# Nanobody mutants against a Flavobacteriales DUF493 domain-containing protein

Target sequence: MADIVETNHNNPEEFYKSLKEKLESQHNFPEEYLFKFIVPGDSEKITEILRVFDGLKYTLSNRESSKGKYTSVSLQCFVMDADQVIDIYQKVAKIENVMML

Starting nanobody, numbered sequentially along the chain: QVQLQESGGGLVQAGGSLRLSCTTSGRTSSIYVTSWFRQAPGEEREFVGAISALGGDTYYADSVKGRFTISRDNAKNTFYLQMNSLKTEDTAVYYCAAAVNLTVLDDPEDYDYWGQGTQVTVSS

Predicted starting complex, target first:
């Protein structure tokens, strides 16, 4: 069977440009923004994510799946603009095995 | 207000391949994650894999990793499950699901919308 048609996810510049437009249309920055990530359940990935947020004030909550396979990580953080949100996403995207929601 | 419709199920011999499709409609912009689950008779619903709306990141259950691939075609509002190297253990009803308020990935209770299911039968 043939593999899948292309997606915008393979072109990071266009992905983040589109994301910025969506963020600006849906939000009134500066405001509290909820970052959501999914990581493997027993991973050190939470620590790696938190380092991206060093120097920012945030409220952390996390929750393991019922089978312990995955953990959701939520960080509520006051952000000044869409560019700050995108900068955080770009830094988290360098961490392996993190799903950004 | 999201509708999901699976297609592509059927009978296939072990070692074979099959591609399932899930077409989404309605308020699809509110979806954070779309996922595939499967259920064999007498079993609970089992997570197969997921694709995020943001960035297209994927996760797979260990039982299918390396054999199954999830992908998405945003122009068609459709996502796919490509199943290769099928085993008799893969026999199940396959469901697509969508979450608008996800807290964890592999819990069926976190998914707000479900398709009707499509039967996949793998014969030896």
């Amino acid at each position: 069977m043939a593999d899948i048609v292309e997606t915008n996810h393979n072109n990071p510049e266009e992905f983040y440009k589109s994301l910025k437009e969506k963020l600006e249309s849906q939000h009134n920055f500066p405001e509290e923004y909820l970052f959501k990530f999914i990581v493997p359940g027993d991973s050190e990935k939470i620590t790696e994510i938190l380092r991206v947020f060093d120097g920012l004030k945030y409220t952390l909550s996390n929750r393991e799946s019922s089978k312990g396979k995955y953990t959701s990580v939520s960080l509520q953080c006051f952000v000044m603009d869409a560019d700050q949100v995108i900068d955080i996403y770009q830094k988290v995207a360098k961490i392996e095995n993190v799903m950004m929601l | 207000q999201v509708q999901l419709q699976e297609s592509g199920g059927g009978l296939v011999q072990a070692g074979g391949s099959l591609r399932l499709s899930c077409t989404t409609s309605g308020r699809t912009s509110s979806i954070y994650v779309t996922s595939w689950f499967r259920q064999a008779p007498g079993e609970e619903r089992e997570f197969v894999g997921a694709i995020s709306a943001l960035g297209g990141d994927t996760y797979y259950a260990d039982s299918v990793k390396g054999r199954f691939t999830i992908s998405r075609d945003n122009a068609k509002n459709t996502f796919y499950l490509q199943m290769n190297s099928l085993k008799t253990e893969d026999t199940a009803v396959y469901y697509c699901a969508a979450a608008v308020n996800l807290t964890v990935l592999d819990d069926p209770e976190d998914y707000d919308y479900w398709g009707q299911g499509t039967q996949v039968t793998v014969s030896s």

All structures and binding effects described here were predicted by computation, and none was measured in a laboratory.

## The target's helices and the CDR3 loop

Mutating the binder's Gly55 to Phe, in CDR2, raised predicted affinity. Glycine had only grazed the target's His9 and Phe15, whereas the new ring lay against Phe15, Leu19, Tyr89 and Met100, taking over several contacts from the binder's Leu54. It probably filled a hydrophobic pocket that glycine could not reach. This mutant became the running best.

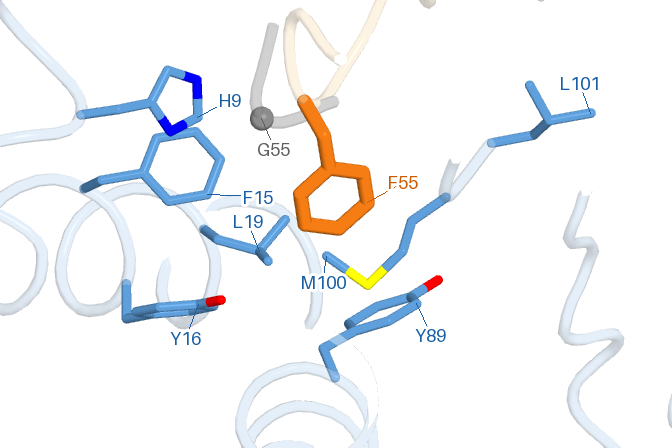
Gly55 to Phe near target Phe15, Leu19, Tyr89 and Met100, with the old residue in gray, the new in orange and the target's residues in blue. Each close-up shows one of several predicted models, with close polar atoms joined by dashes; the discussion ignores those that don't recur across predictions.

Thr103 to Pro, in CDR3, ranked higher and was carried forward. Both residues made only light contact with the target's Ile38, Arg63 and Ser72, and proline also brushed Leu101. The contacts explained little, but proline restricts the backbone and may have steadied the loop.

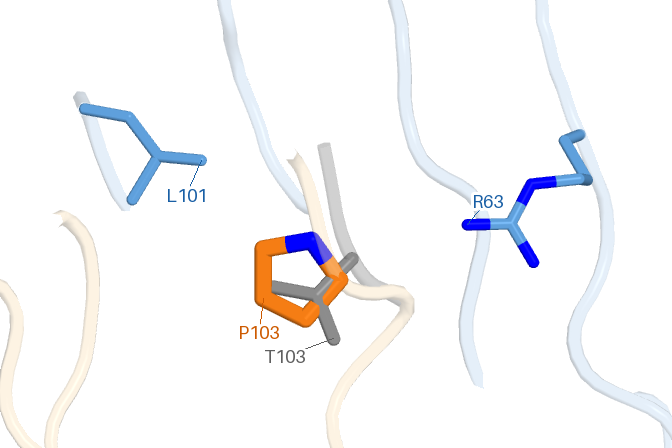
Thr103 to Pro beside the target's Arg63 and Leu101.

With Asp107 to Tyr, further along CDR3, computed binding went down sharply, and the mutation was dropped. Aspartate had rested against the target's Ser65 and Ser66, hydrogen bonding to both the backbone and side chain of Ser66. Tyrosine still touched Ser66 but made neither bond, suggesting that this polar loop suited a compact hydrogen-bond acceptor.

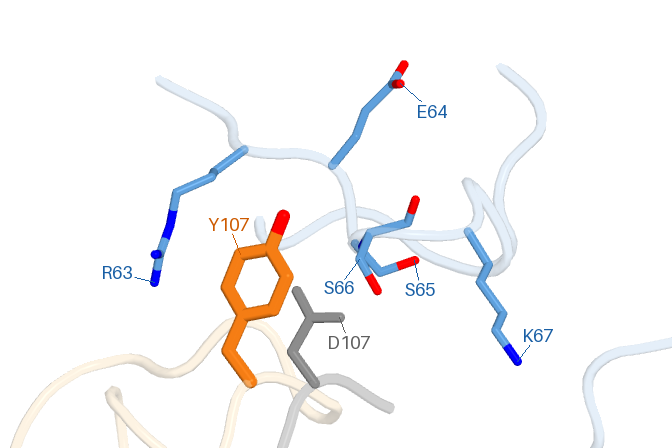
Asp107 to Tyr alongside the target's stretch from Arg63 to Lys67.

Val104 to Thr was predicted to strengthen binding and joined the running best. Valine had contacted the target's Arg63, Glu64, Ser65, Thr71 and Ser72. Threonine stayed against Arg63, Glu64 and Ser65, and its backbone formed a hydrogen bond to Ser72. A hydroxyl in place of a methyl plausibly suited these polar surroundings while preserving the branched shape.

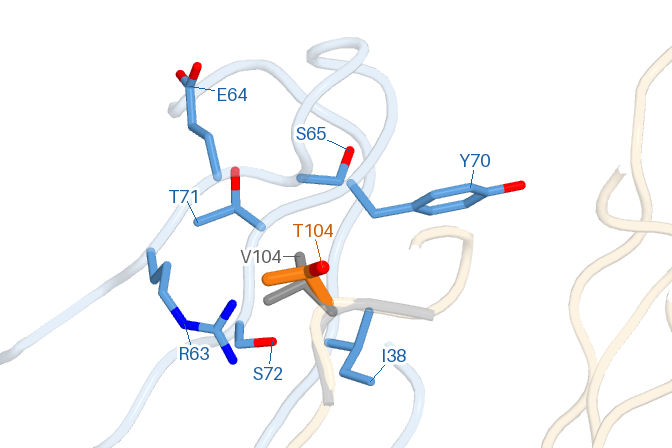
Val104 to Thr among target Arg63, Glu64, Ser65 and Ser72.

## The surface around the target's Ile38 and Met99

Predicted affinity fell with Val33 to Leu, in CDR1, so valine stayed. The longer side chain met the target's Met99 instead of Leu101. The binder's Phe47 also lost contact with target Tyr70, and its Tyr59 lost a hydrogen bond to the target's Ile38 backbone, as though leucine had disturbed the surrounding fit.

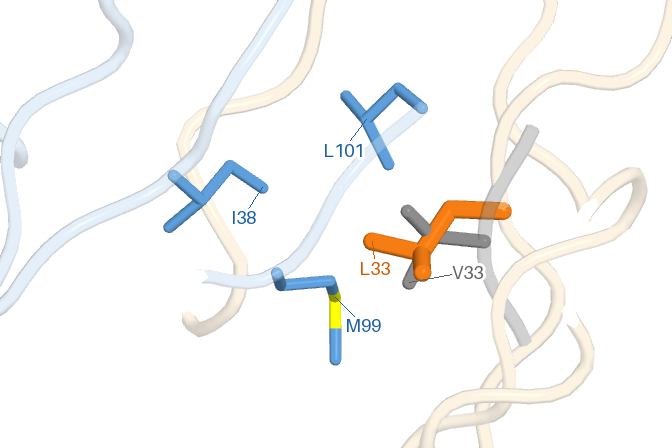
Val33 to Leu with the target's Ile38, Met99 and Leu101.

The CDR3 mutant Leu105 to Trp ranked far lower than the running best and was set aside. Tryptophan reached the same target residues as leucine, Ile38, Tyr70 and Met99, but the nanobody shifted, and its Ser52 came away from target Met99 and Met100. The indole was probably too large for the space.

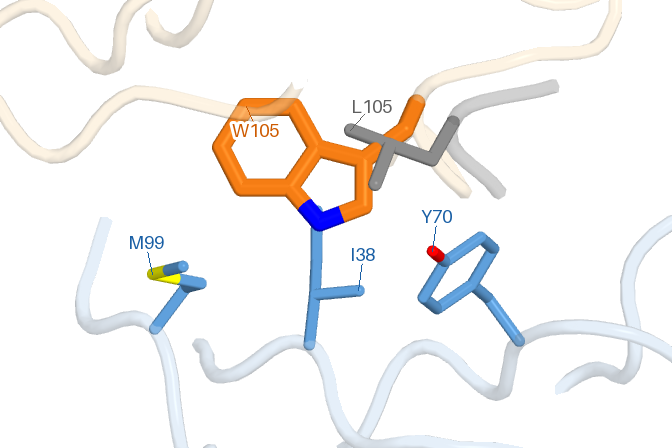
Leu105 to Trp next to target Ile38, Tyr70 and Met99.

Ser52 to Tyr, in CDR2, made predicted binding much weaker and was not kept. Serine had sat against the target's Met99 and hydrogen bonded to the backbone of Met100. The mutant could not be placed reliably on the target, so it offered no contacts to compare, although crowding by the ring was a plausible cause.

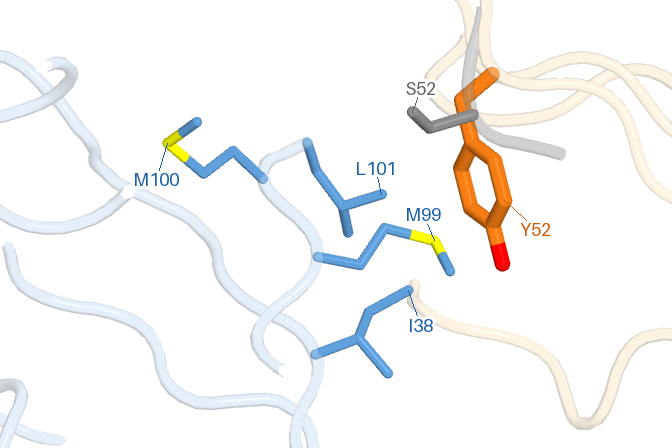
Ser52 to Tyr, shown with target Ile38, Met99, Met100 and Leu101.

Changing Leu105 to Ile left computed binding about level, and leucine was retained. Isoleucine preserved the contacts with the target's Ile38, Tyr70 and Met99. Taken with the tryptophan mutant, this suggested that size mattered more here than where the side chain branched.

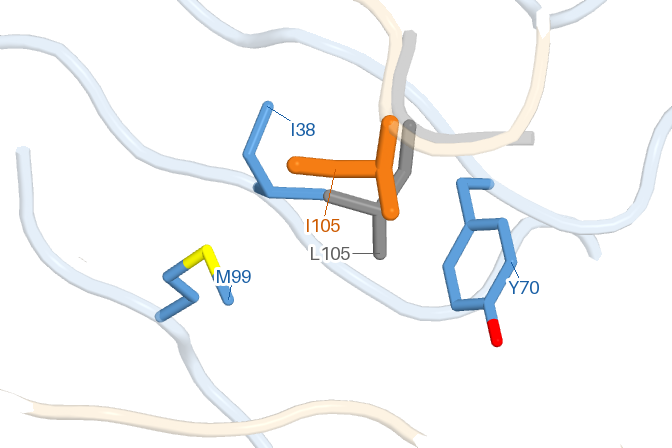
Leu105 to Ile near the target's Ile38, Tyr70 and Met99.

For Ser52 to Trp, predicted affinity fell steeply, and the running best stood. Tryptophan touched the target's Ile38, Met99 and Leu101 but lacked serine's bond to the Met100 backbone. The nanobody moved, losing contacts made by its Val33, Phe47 and Leu54. Like tyrosine, tryptophan seemed to need more room than this position allowed.

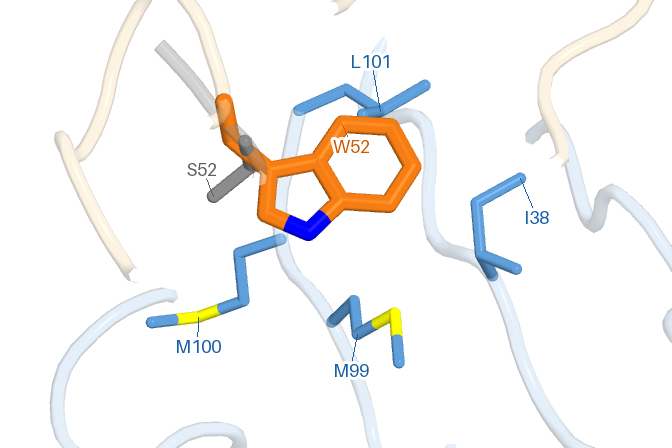
Ser52 to Trp amid target Ile38, Met99, Met100 and Leu101.

Ile51 to Leu, also in CDR2, was predicted to weaken binding and was discarded. Either residue only skimmed the target's Met99, but in the mutant the binder's Tyr59 lost its hold on target Ile38, and its Leu54 left target Phe15. The effect was probably indirect, with isoleucine helping to position the loop.

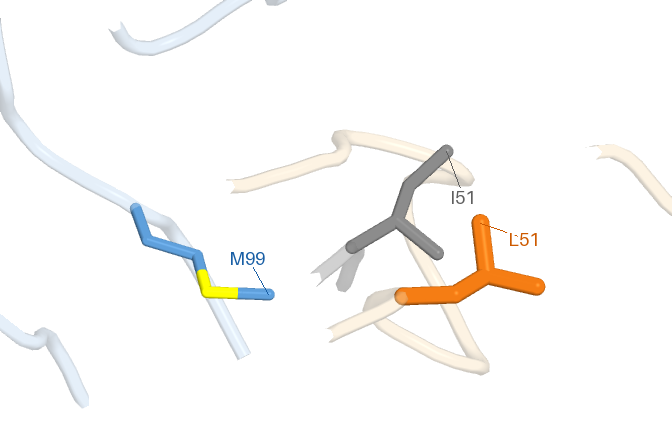
Ile51 to Leu and the target's Met99.

The CDR2 mutant Tyr59 to His ranked about the same as the running best and was not adopted. Tyrosine had hydrogen bonded to the backbones of target Ile38 and Asn97 while lying against Ile38, Val39, Pro40, Tyr70 and Met99. Histidine kept only Met99. The contacts did not explain why so large a loss cost so little.

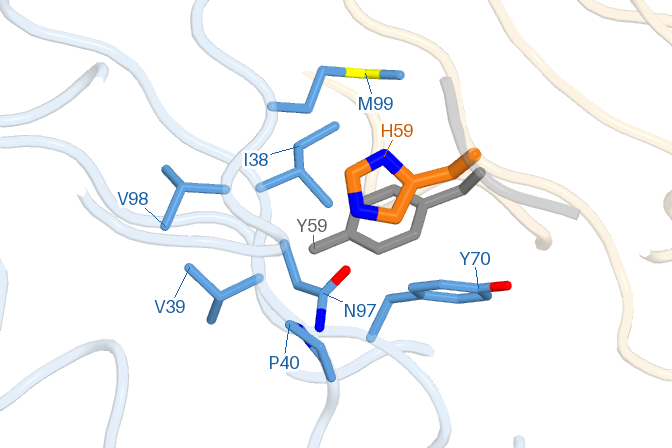
Tyr59 to His with target Ile38, Val39, Pro40, Tyr70, Asn97 and Met99.

Predicted affinity hardly moved with Ser52 to Gly, and serine remained. Glycine gave up the hydrogen bond to the target's Met100 backbone and had only faint contact with Met99 and Leu101. Since removing the side chain was tolerated and both aromatic replacements were not, smallness appeared to count for more than that bond.

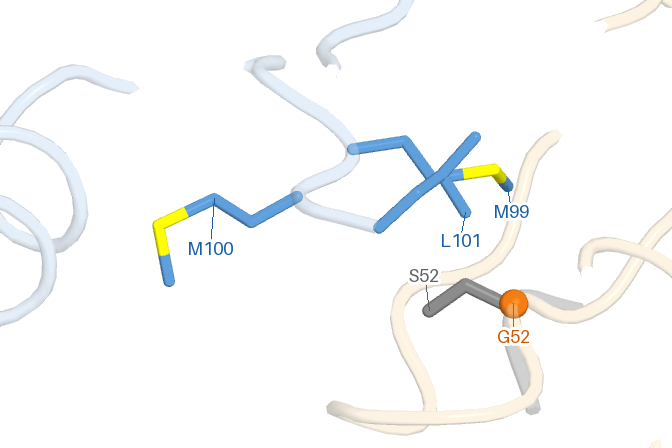
Ser52 to Gly beside target Met99, Met100 and Leu101.

## Polar contacts and aromatic side chains across the CDRs

Computed binding went down with Asp106 to Ile, in CDR3, which was not carried forward. Aspartate had hydrogen bonded to the target's Ser65 and leaned on Tyr70. Isoleucine touched Lys69 and Tyr70, but its nonpolar side chain could not replace the bond. The nanobody also shifted, loosening contacts at its Phe47 and Ser52, so aspartate may have helped set its orientation.

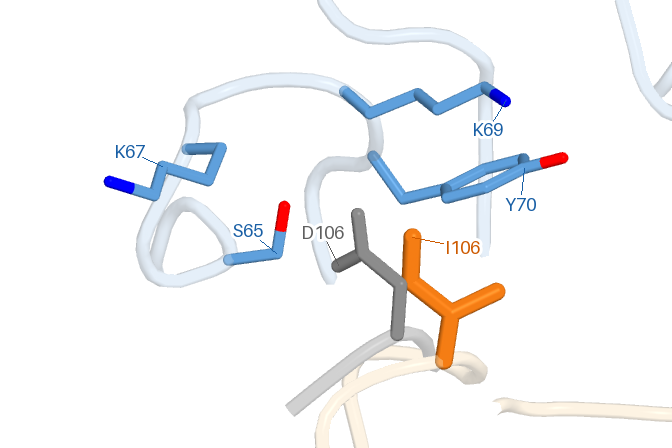
Asp106 to Ile among the target's Ser65, Lys67, Lys69 and Tyr70.

A double mutant combining Phe55 to Ser with Asp107 to Tyr ranked far lower and was rejected. Ser55 made a backbone hydrogen bond to target His9 but lost the ring's contacts with Phe15, Leu19, Tyr89, Met100 and Leu101. Tyr107 lay along target Arg63, Ser65 and Ser66, trading the bonds to Ser66 for one to the Glu64 backbone, and the nanobody changed position. Tyr107 alone had been very costly in an earlier design, so the share due to Ser55 could not be separated.

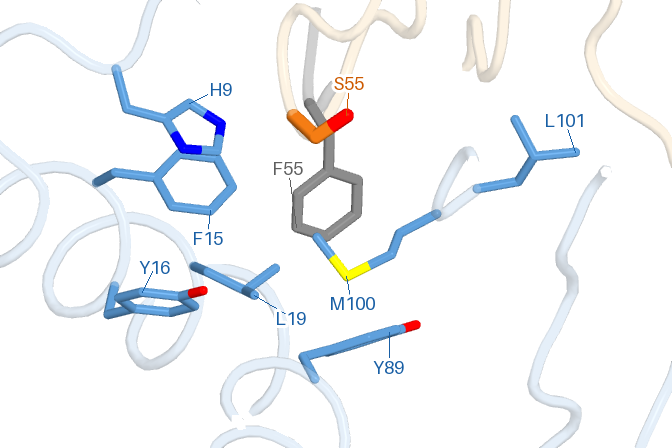
Phe55 to Ser near target His9, Phe15, Leu19, Tyr89 and Met100.

Tyr59 to Arg left predicted binding essentially unchanged, and tyrosine stayed. Like histidine, arginine held on to the target's Met99 alone, without the bonds to the Ile38 and Asn97 backbones. The two mutants suggested that tyrosine contributed less than its broad footprint implied.

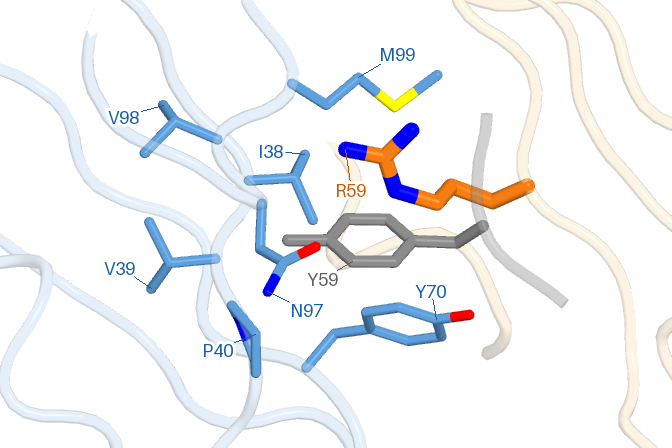
Tyr59 to Arg, shown with target Ile38, Tyr70, Asn97 and Met99.

When Tyr32 to Glu in CDR1 was paired with Asp110 to Gln in CDR3, predicted affinity rose, and both entered the running best. Tyr32 had touched and hydrogen bonded to the target's Lys36, and glutamate formed a salt bridge with it. At position 110, a salt bridge to target Arg63 became a hydrogen bond. The binder's Leu102 also gained contact with target Lys36 and Ile38. The new charge pair may have helped, but neither mutation was tested alone.

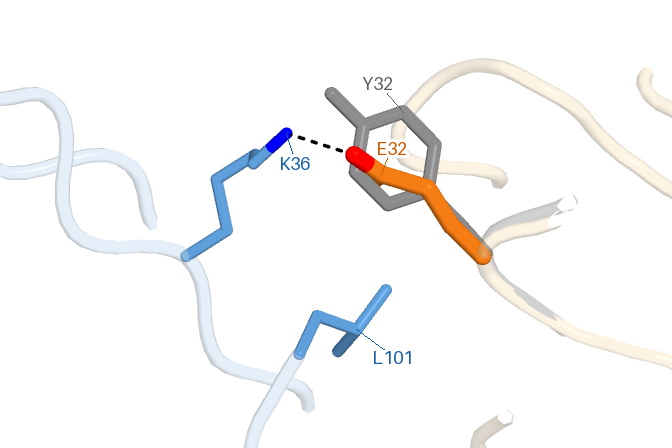
Tyr32 to Glu next to the target's Lys36 and Leu101.

Asp107 to Phe was predicted to weaken binding greatly and was left out. The ring scarcely reached the target's Ser66 and made none of aspartate's hydrogen bonds, while the binder's Leu102 lost contacts with target Lys36, Ile38 and Arg63. As with tyrosine, the likely cause was the loss of a polar anchor for CDR3.

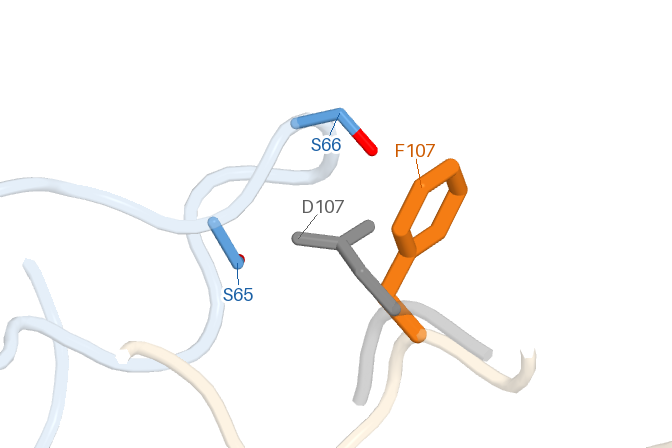
Asp107 to Phe beside target Ser65 and Ser66.

## The whole interface

The best design overall carried Tyr32 to Glu, Gly55 to Phe, Thr103 to Pro, Val104 to Thr and Asp110 to Gln. It ranked far higher than the start, and its interface was modelled with confidence.

Final nanobody: QVQLQESGGGLVQAGGSLRLSCTTSGRTSSIEVTSWFRQAPGEEREFVGAISALFGDTYYADSVKGRFTISRDNAKNTFYLQMNSLKTEDTAVYYCAAAVNLPTLDDPEQYDYWGQGTQVTVSS

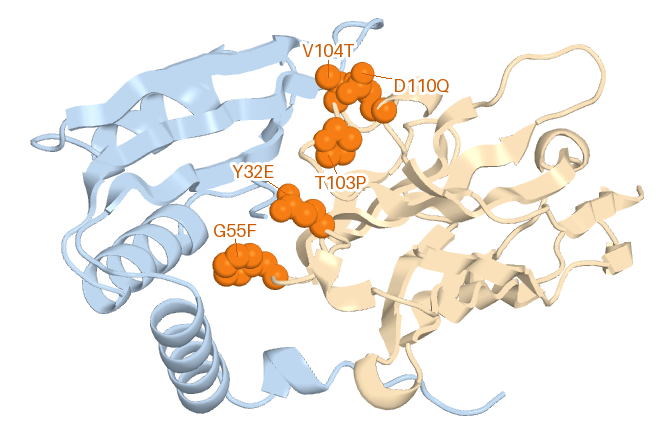
The final complex, with the target in pale blue, the binder in pale orange and the side chains that differ from the start as orange spheres.

On the target's hydrophobic surface, the predictions favored matching side-chain size to the available space. Binder position 55 suited a phenylalanine reaching target Phe15, Leu19, Tyr89 and Met100. Around target Met99, they favored leucine or isoleucine at binder position 105, a small serine or glycine at 52, and Val33 and Ile51 over leucine. Position 59 tolerated histidine and arginine despite tyrosine's many contacts.

On the polar side, the predictions favored the binder's Asp106 and Asp107 for hydrogen bonds to target Ser65 and Ser66, with Pro103 and Thr104 in the same loop. Glu32 facing target Lys36 and Gln110 facing target Arg63 were supported only as a pair. The changes to avoid were bulky aromatics at binder positions 52, 105 and 107, which brought the largest falls in computed binding, and the nonpolar isoleucine at 106.